# Fitting a nanobody to the helical face of a DUF3077 protein

The site on this DUF3077 domain-containing protein poses a mixed chemical problem. Its helices display phenylalanine, valine and isoleucine side chains among acidic and basic ones, so a binder has to cover nonpolar surface without stripping water from charges that it cannot satisfy. All structures and binding effects described here, however plausible, are computed rather than measured.

Target sequence: MSPHSLAVSAIEASIETMLLPGSGPVEDAKAETLVVAYFSLLAIDSNEFKHYCERIRRIAERRKEAA

Starting nanobody (VHH): QVQLVESGGGLVQAGDSLRLSCAASGRTFSIYSMGWFRQALGKEREFVAVILSSLGFTYYTDSVKGRFTISRDNAKNTVYLQMNSLKPEDTAVYYCARTAGYILLSLVFDDGAEYWGQGTQVTVSS

Backbone model:
């Protein structure tokens, strides 16, 4: 598995946990940490970094709105 | 209320350097992301740089990479922007910003900041 494929797989899995009922700040922090880590390792590029940041933010905002 | 106070702006020539400072209130400074934005006359405010909490991660808009450096001193509750090789295109009011929430990377986007400083003018003459 390439570094890019590993990074995408891990980030996508962490974002999926953010969508589960009862998710909160812990799940958000895990997803952010993975995005930062894989971007720092050059496994994802700047466009992918911004894309994942936007997805994480949107999920957290939707959760806040439902509360 | 959080207060952010920028300083260090001024009039300089192309090629010069400036260091901007942003003093933040409160002892919880170290747990929040801090960032710099700028707004040139007649343009929308744009993201410049962000530094996450004590982890040291930084991210820059493409036009300043390699020339600008964001840093923080948690003991002084202060974030800095070292601006080298300044260009006329860097002329703008520079604003310090902080997120209110726990999504620290939200400062990559203009609408991710809740607290703003009053701004400091940087003018780079050709």
């Amino acid at each position: 598995m390439s570094p890019h494929s590993l990074a995408v797989s891990a980030i996508e899995a962490s974002i999926e946990t953010m969508l589960l009922p009862g998710s909160g700040p812990v799940e958000d922090a895990k997803a952010e940490t993975l995005v930062v880590a894989y971007f720092s390792l050059l496994a994802i590029d700047s466009n992918e970094f911004k894309h994942y940041c936007e997805r994480i933010r949107r999920i957290a905002e939707r959760r806040k709105e439902a509360a | 209320q959080v207060q952010l106070v920028e300083s260090g702006g001024g009039l300089v020539q192309a090629g010069d350097s400036l260091r901007l400072s942003c003093a933040a209130s409160g002892r919880t400074f170290s747990i929040y992301s801090m960032g710099w934005f700028r707004q040139a006359l007649g343009k929308e405010r744009e993201f410049v740089a962000v530094i996450l909490s004590s982890l040291g991660f930084t991210y820059y808009t493409d036009s300043v990479k390699g020339r600008f450096t964001i840093s923080r001193d948690n003991a002084k509750n202060t974030v800095y922007l070292q601006m080298n090789s300044l260009k006329p295109e860097d002329t703008a009011v520079y604003y310090c910003a902080r997120t209110a929430g726990y999504i620290l990377l939200s400062l990559v986007f203009d609408d991710g900041a809740e607290y703003w400083g009053q701004g400091t003018q940087v003018t780079v003459s050709s």

Residues are numbered sequentially along each chain, not by an antibody convention. In the starting model, the nanobody's CDR2 loop places F57 against target V36, F39 and F49, with binder Y59 alongside. The CDR3 loop supplies the rest: Y102 and I103 lie near target D28, the backbone of L104 and L105 hydrogen-bonds to target E32, and F109 and D111 meet target R57. Each mutant is compared with its parent, the best design up to that point.

## L52N

The L52N mutation in CDR2 is predicted to be deleterious. The leucine only grazes target V36, yet with asparagine the nanobody cannot be placed reliably. So small a contact hardly explains the result, although leucine may help support the loop. The parent keeps L52.

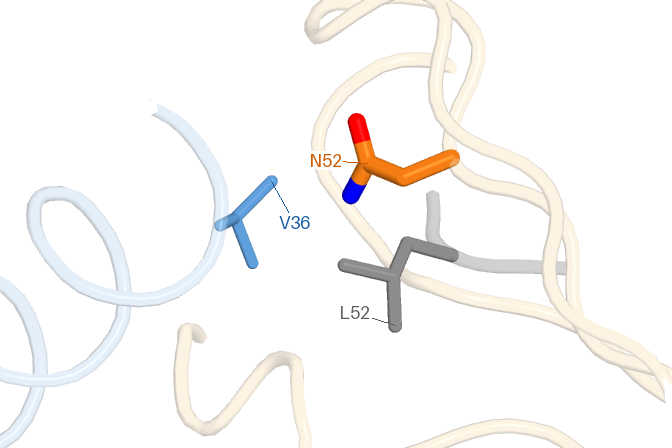
L52N beside target V36, with the old side chain in gray, the new one in orange and target residues in blue. In every panel, a dashed line is a polar contact in that particular model; the description keeps to bonds found in a majority of the models.

## F109R

Arginine in place of F109, in CDR3, is expected to reduce affinity. The phenyl ring lies across target C53, E54 and R57, whereas the mutant has no well-defined binding mode. Arginine could in principle pair with target E54, but it would also bring positive charge near target R57, which may be the greater cost. F109 stays.

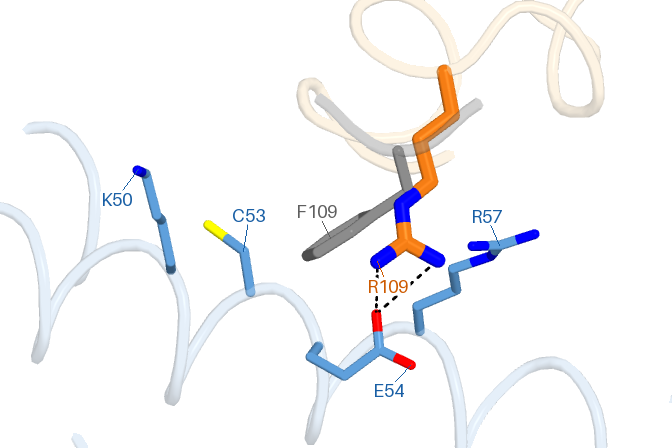
F109R with target K50, C53, E54 and R57.

## L104Q and V108L

Together, the CDR3 mutations L104Q and V108L are predicted to be beneficial. Binder residue 104 keeps its hydrogen bond to target E32, as one might expect of a main-chain interaction. At binder position 108, valine scarcely reaches target F49, while the longer leucine rests on both F49 and C53. Meanwhile, binder L105 loses contact with target V36.

Better coverage of the nonpolar patch is a reasonable explanation, but neither mutation is tested alone, so the credit belongs to the pair. Both enter the new parent.

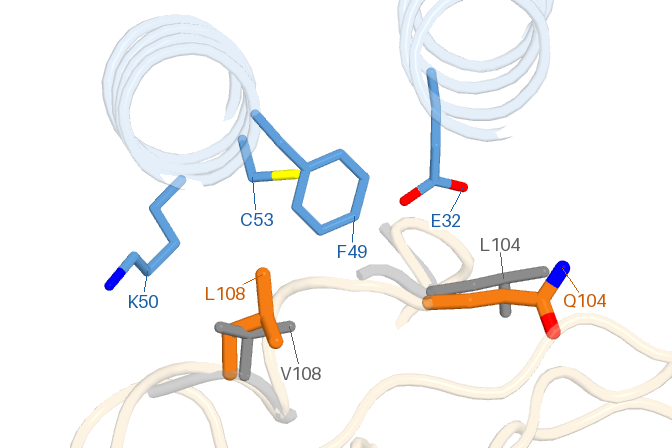
L104Q and V108L with target E32, F49, K50 and C53.

## Y59I

The calculation strongly disfavors Y59I. This CDR2 tyrosine sets its ring against target F39 and F49 and hydrogen-bonds to target S46; with isoleucine, no convincing complex emerges. A shorter, branched side chain probably cannot reproduce the broad contact of a ring against the phenylalanines. The tyrosine is retained.

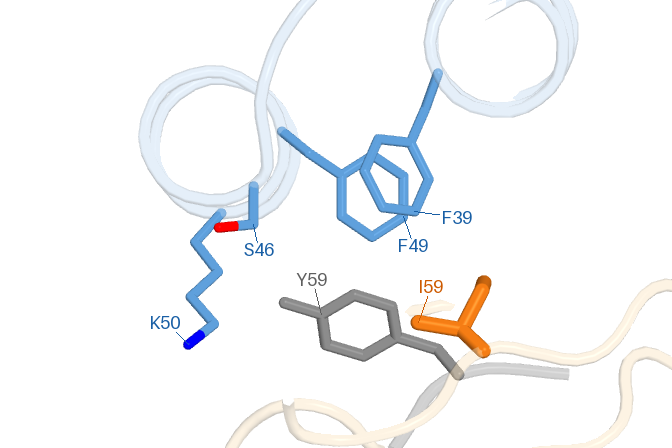
Y59I with target F39, S46, F49 and K50.

## F109N

F109N is predicted to be roughly neutral. The ring's contacts with target C53, E54 and R57 give way to a hydrogen bond from asparagine to E54, and the exchange appears to be about even. Set beside F109R, this suggests that the position can do without an aromatic ring but suits a small neutral amide better than a long cation. With no clear gain, the parent keeps phenylalanine.

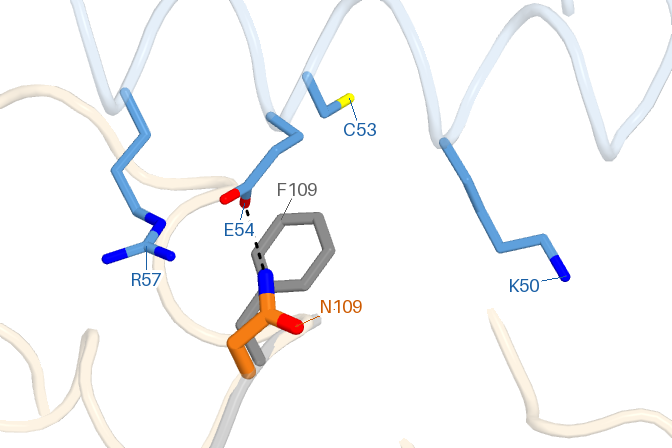
F109N with target K50, C53, E54 and R57.

## D111E

Lengthening a CDR3 acid by one methylene, D111E, is expected to enhance affinity. Aspartate forms a salt bridge with target R57, whereas glutamate only brushes that arginine. Elsewhere, binder L108 gains contact with target K50.

An exposed salt bridge often contributes little, because water already solvates both partners well. Releasing this one may let the loop settle more closely against the helix. E111 is carried forward.

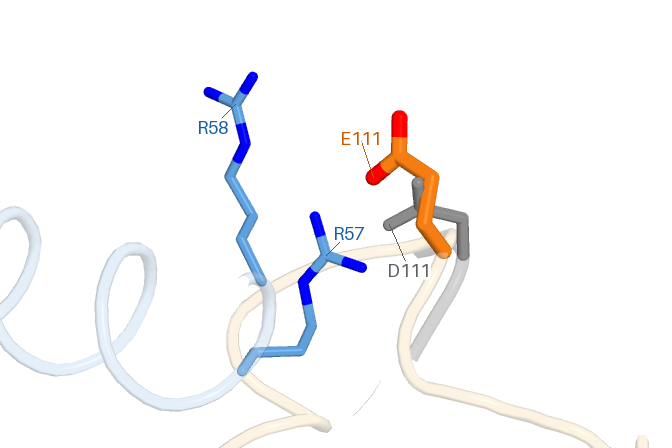
D111E with target R57 and R58.

## S106F and F109P

The CDR3 double mutant S106F/F109P is predicted to bind much more weakly. In the parent, S106 sits against target R57 and F109 covers target C53, E54 and R57; the mutant's position is too uncertain to interpret. Phenylalanine may be too bulky for the serine's place, and proline may distort the backbone while removing the ring's contacts. The two effects cannot be separated, and both mutations are dropped.

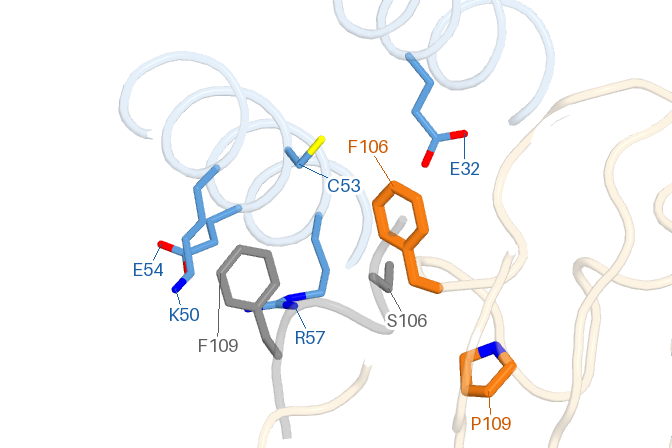
S106F and F109P with target E32, K50, C53, E54 and R57.

## I103G and L108V

Combining I103G with L108V is predicted to be strongly deleterious. Binder I103 normally nestles against target D28, I56 and A60, and binder L108 against target F49, K50 and C53. With both CDR3 side chains cut back, the model finds no dependable arrangement. Lost nonpolar surface is the likely cause, perhaps compounded by glycine's flexibility, though each mutation's share is unknown. The parent is unchanged.

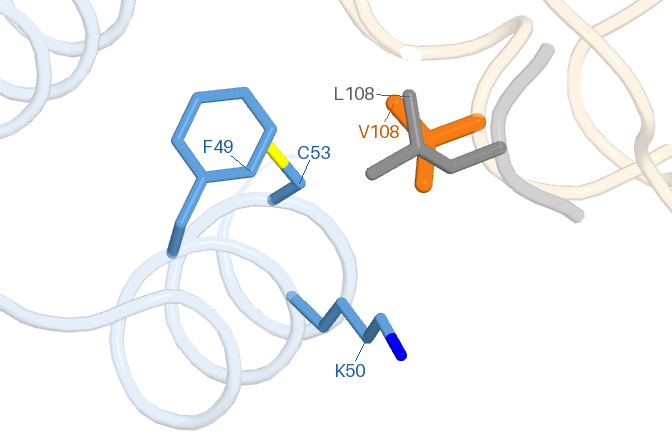
L108V with target F49, K50 and C53.

## Q104E and E111D

Q104E, paired with the reversion E111D, is disfavored by the calculation. Binder residue 104 still makes its backbone hydrogen bond to target E32, but now holds a negative charge close to that carboxylate. Binder D111 recovers the salt bridge to target R57.

Repulsion plausibly contributes, but the reversion also undoes an earlier predicted gain and could account for the loss itself. Q104 and E111 remain.

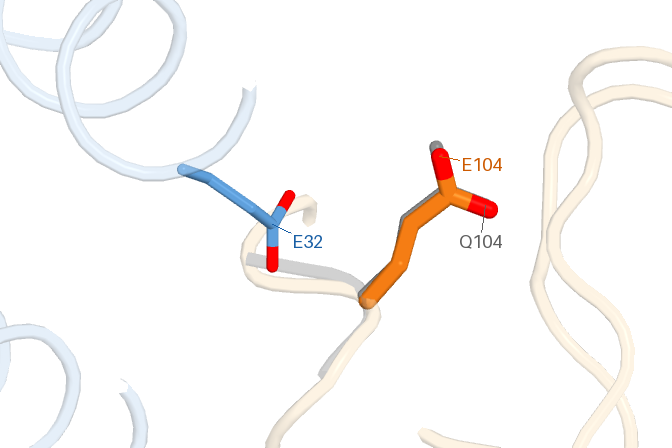
Q104E beside target E32.

## I103K

A large drop in affinity is expected from I103K. Isoleucine contacts target D28, I56 and A60, while the lysine mutant has no trustworthy orientation on the target. Although target acids lie nearby, I56 and A60 offer an ammonium group nothing to replace its water. The position seems to call for a nonpolar side chain, and I103 is kept.

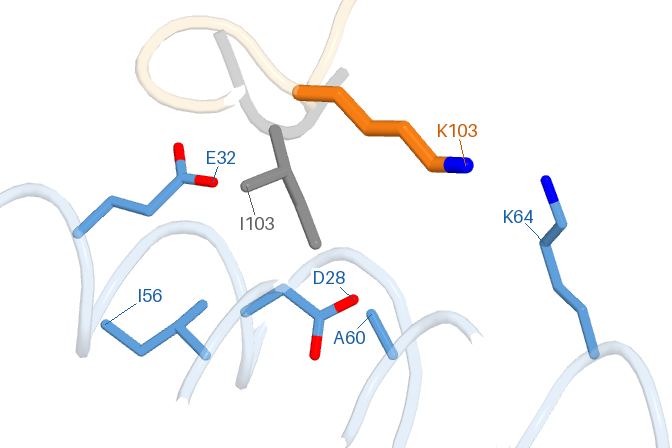
I103K with target D28, E32, I56, A60 and K64.

## G112E

G112E, in CDR3, is strongly disfavored by the calculation. Glycine makes only glancing contact with target R57, while glutamate lies along that arginine and forms a salt bridge with it. However, the new carboxylate also approaches target E61, and binder L108 loses target K50.

Repulsion, a shifted loop or the loss of glycine's backbone freedom could each outweigh the new ion pair. The parent retains glycine.

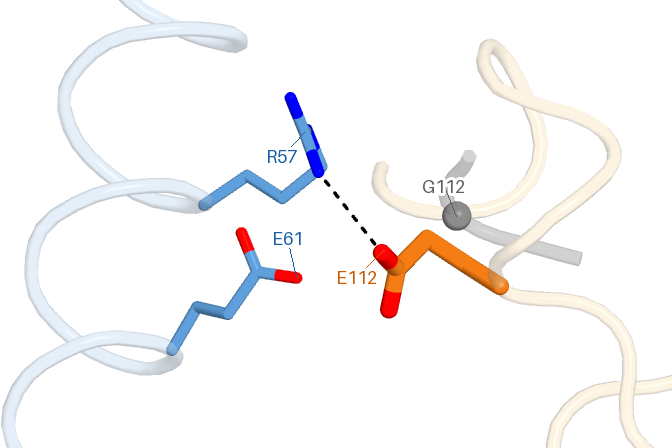
G112E with target R57 and E61.

## Y102L and L105F

With Y102L and L105F together in CDR3, the nanobody is predicted to bind far more weakly. In the parent, Y102 rests on target P25, and L105 fits against target E32, F49 and C53 while its backbone hydrogen-bonds to E32. The mutant yields no reliable model of the complex. Removing the ring from the target's proline could hurt, as could crowding the leucine's site, and neither mutation is adopted.

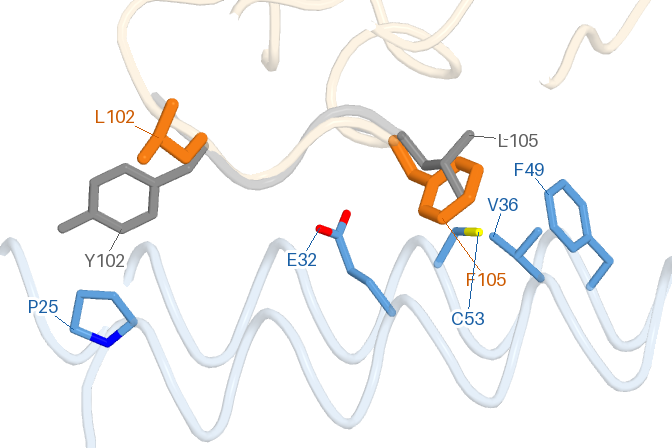
Y102L and L105F with target P25, E32, V36, F49 and C53.

## L105Y

The single mutation L105Y is expected to reduce affinity sharply. Locally it looks harmless: tyrosine keeps the backbone hydrogen bond to target E32, retains the contacts with E32, F49 and C53, and adds target V36. But binder F57 loses its contacts with target V36, F39 and F49.

The two loops share this nonpolar patch, so a larger CDR3 residue probably gains surface by displacing CDR2. L105 stays in the parent.

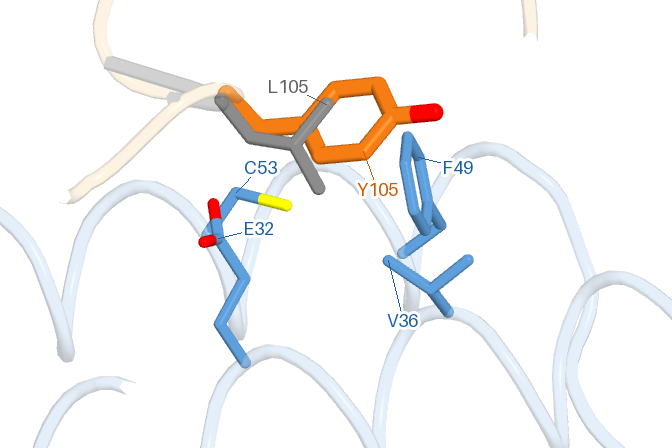
L105Y with target E32, V36, F49 and C53.

## F57Y

Adding a hydroxyl in CDR2 through F57Y is predicted to be deleterious. Phenylalanine touches target V36, F39 and F49, but tyrosine keeps only V36, and binder Y59 loses its hydrogen bond to target S46. The hydroxyl may be hard to accommodate in nonpolar surroundings, turning the ring away from the target's aromatics. The mutation is not kept.

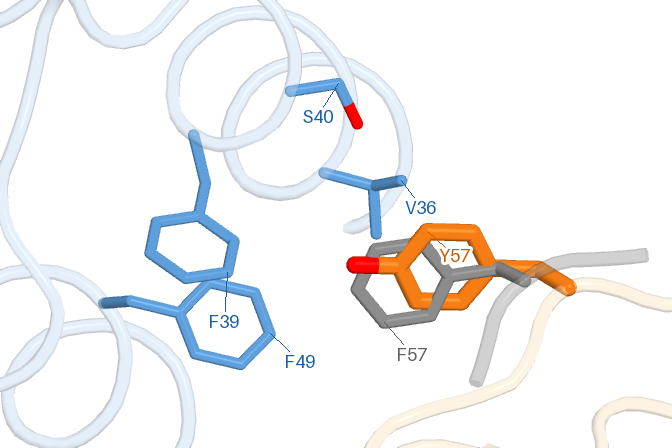
F57Y with target V36, F39, S40 and F49.

## E111F

For E111F, the calculation predicts much weaker binding. Where glutamate hardly meets target R57, the phenyl ring lies against it, and binder L108 loses contact with target K50. As with G112E, closer engagement of the arginine coincides with poorer packing nearby, which suggests that the loop is drawn out of position. E111 is retained.

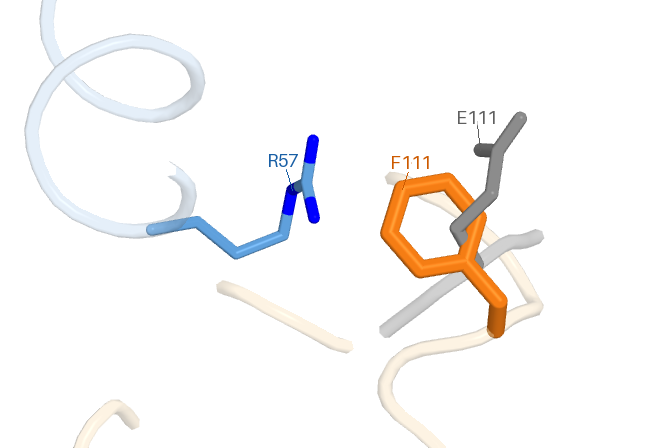
E111F beside target R57.

## L108K

L108K is predicted to be highly deleterious. Leucine covers target F49, K50 and C53, and the lysine mutant cannot be positioned with any certainty. Its charge would presumably sit on nonpolar surface and next to the target's own lysine, both unfavorable settings. The parent keeps L108.

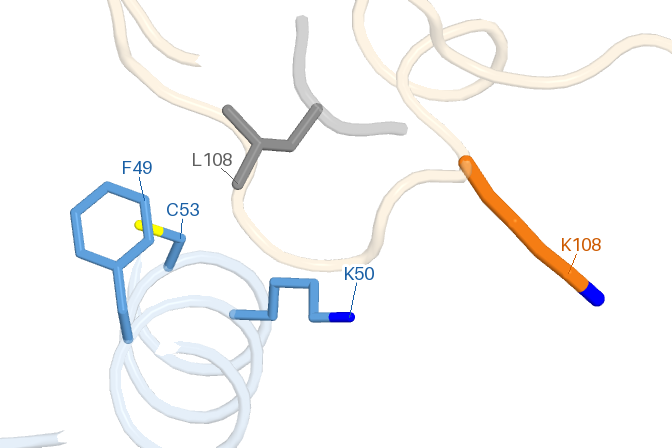
L108K, superimposed on the parent's pose, with target F49, K50 and C53.

## T99P

T99P, near the base of CDR3, is favored by the calculation. Neither threonine nor proline makes persistent contact with the target, and binder Y59 loses its hydrogen bond to target S46, so the contacts do not explain the gain. Proline might restrict the loop to a shape suited to binding, but that is conjecture. The mutation is carried forward.

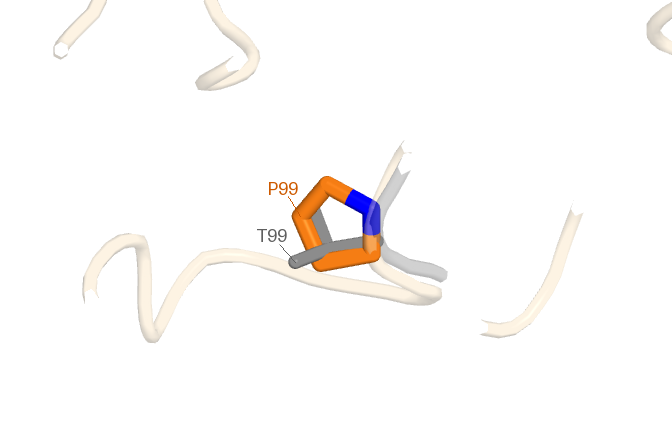
T99P, with no target residue near enough to be drawn.

## The design with T99P, L104Q, V108L and D111E

The best design overall carries these four CDR3 mutations. It is predicted to bind much more tightly than the starting nanobody, although confidence in its modelled interface is only moderate.

Final sequence: QVQLVESGGGLVQAGDSLRLSCAASGRTFSIYSMGWFRQALGKEREFVAVILSSLGFTYYTDSVKGRFTISRDNAKNTVYLQMNSLKPEDTAVYYCARPAGYIQLSLLFDEGAEYWGQGTQVTVSS

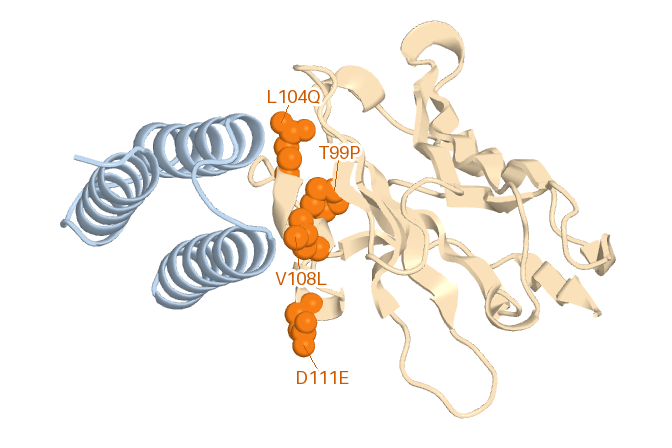
The whole final complex, with the target in pale blue, the nanobody in pale orange and the side chains that differ from the start as orange spheres.

## What this target wants from a binder

The predictions favor closely fitted nonpolar side chains over target V36, F39, F49 and C53. In this nanobody, that means the rings of F57 and Y59 and the leucines at 105 and 108. Further along, binder I103 covers target I56 and A60, binder Y102 meets target P25 and D28, and the backbone at 104 and 105 hydrogen-bonds to target E32.

Around that core, the favored binder has neutral glutamine at 104, small residues at 106 and 112, glutamate at 111 and proline at 99, though the evidence at 104 and 106 comes only from double mutants. Phenylalanine and asparagine serve about equally at 109.

The calculations argue against positive charge at binder positions 103, 108 and 109, tyrosine at 57 or 105, and replacing L52 with asparagine or Y59 with isoleucine. They also disfavor closer engagement of target R57 from binder position 111 or 112. On this surface, a new contact is best judged by what happens to the packing around it.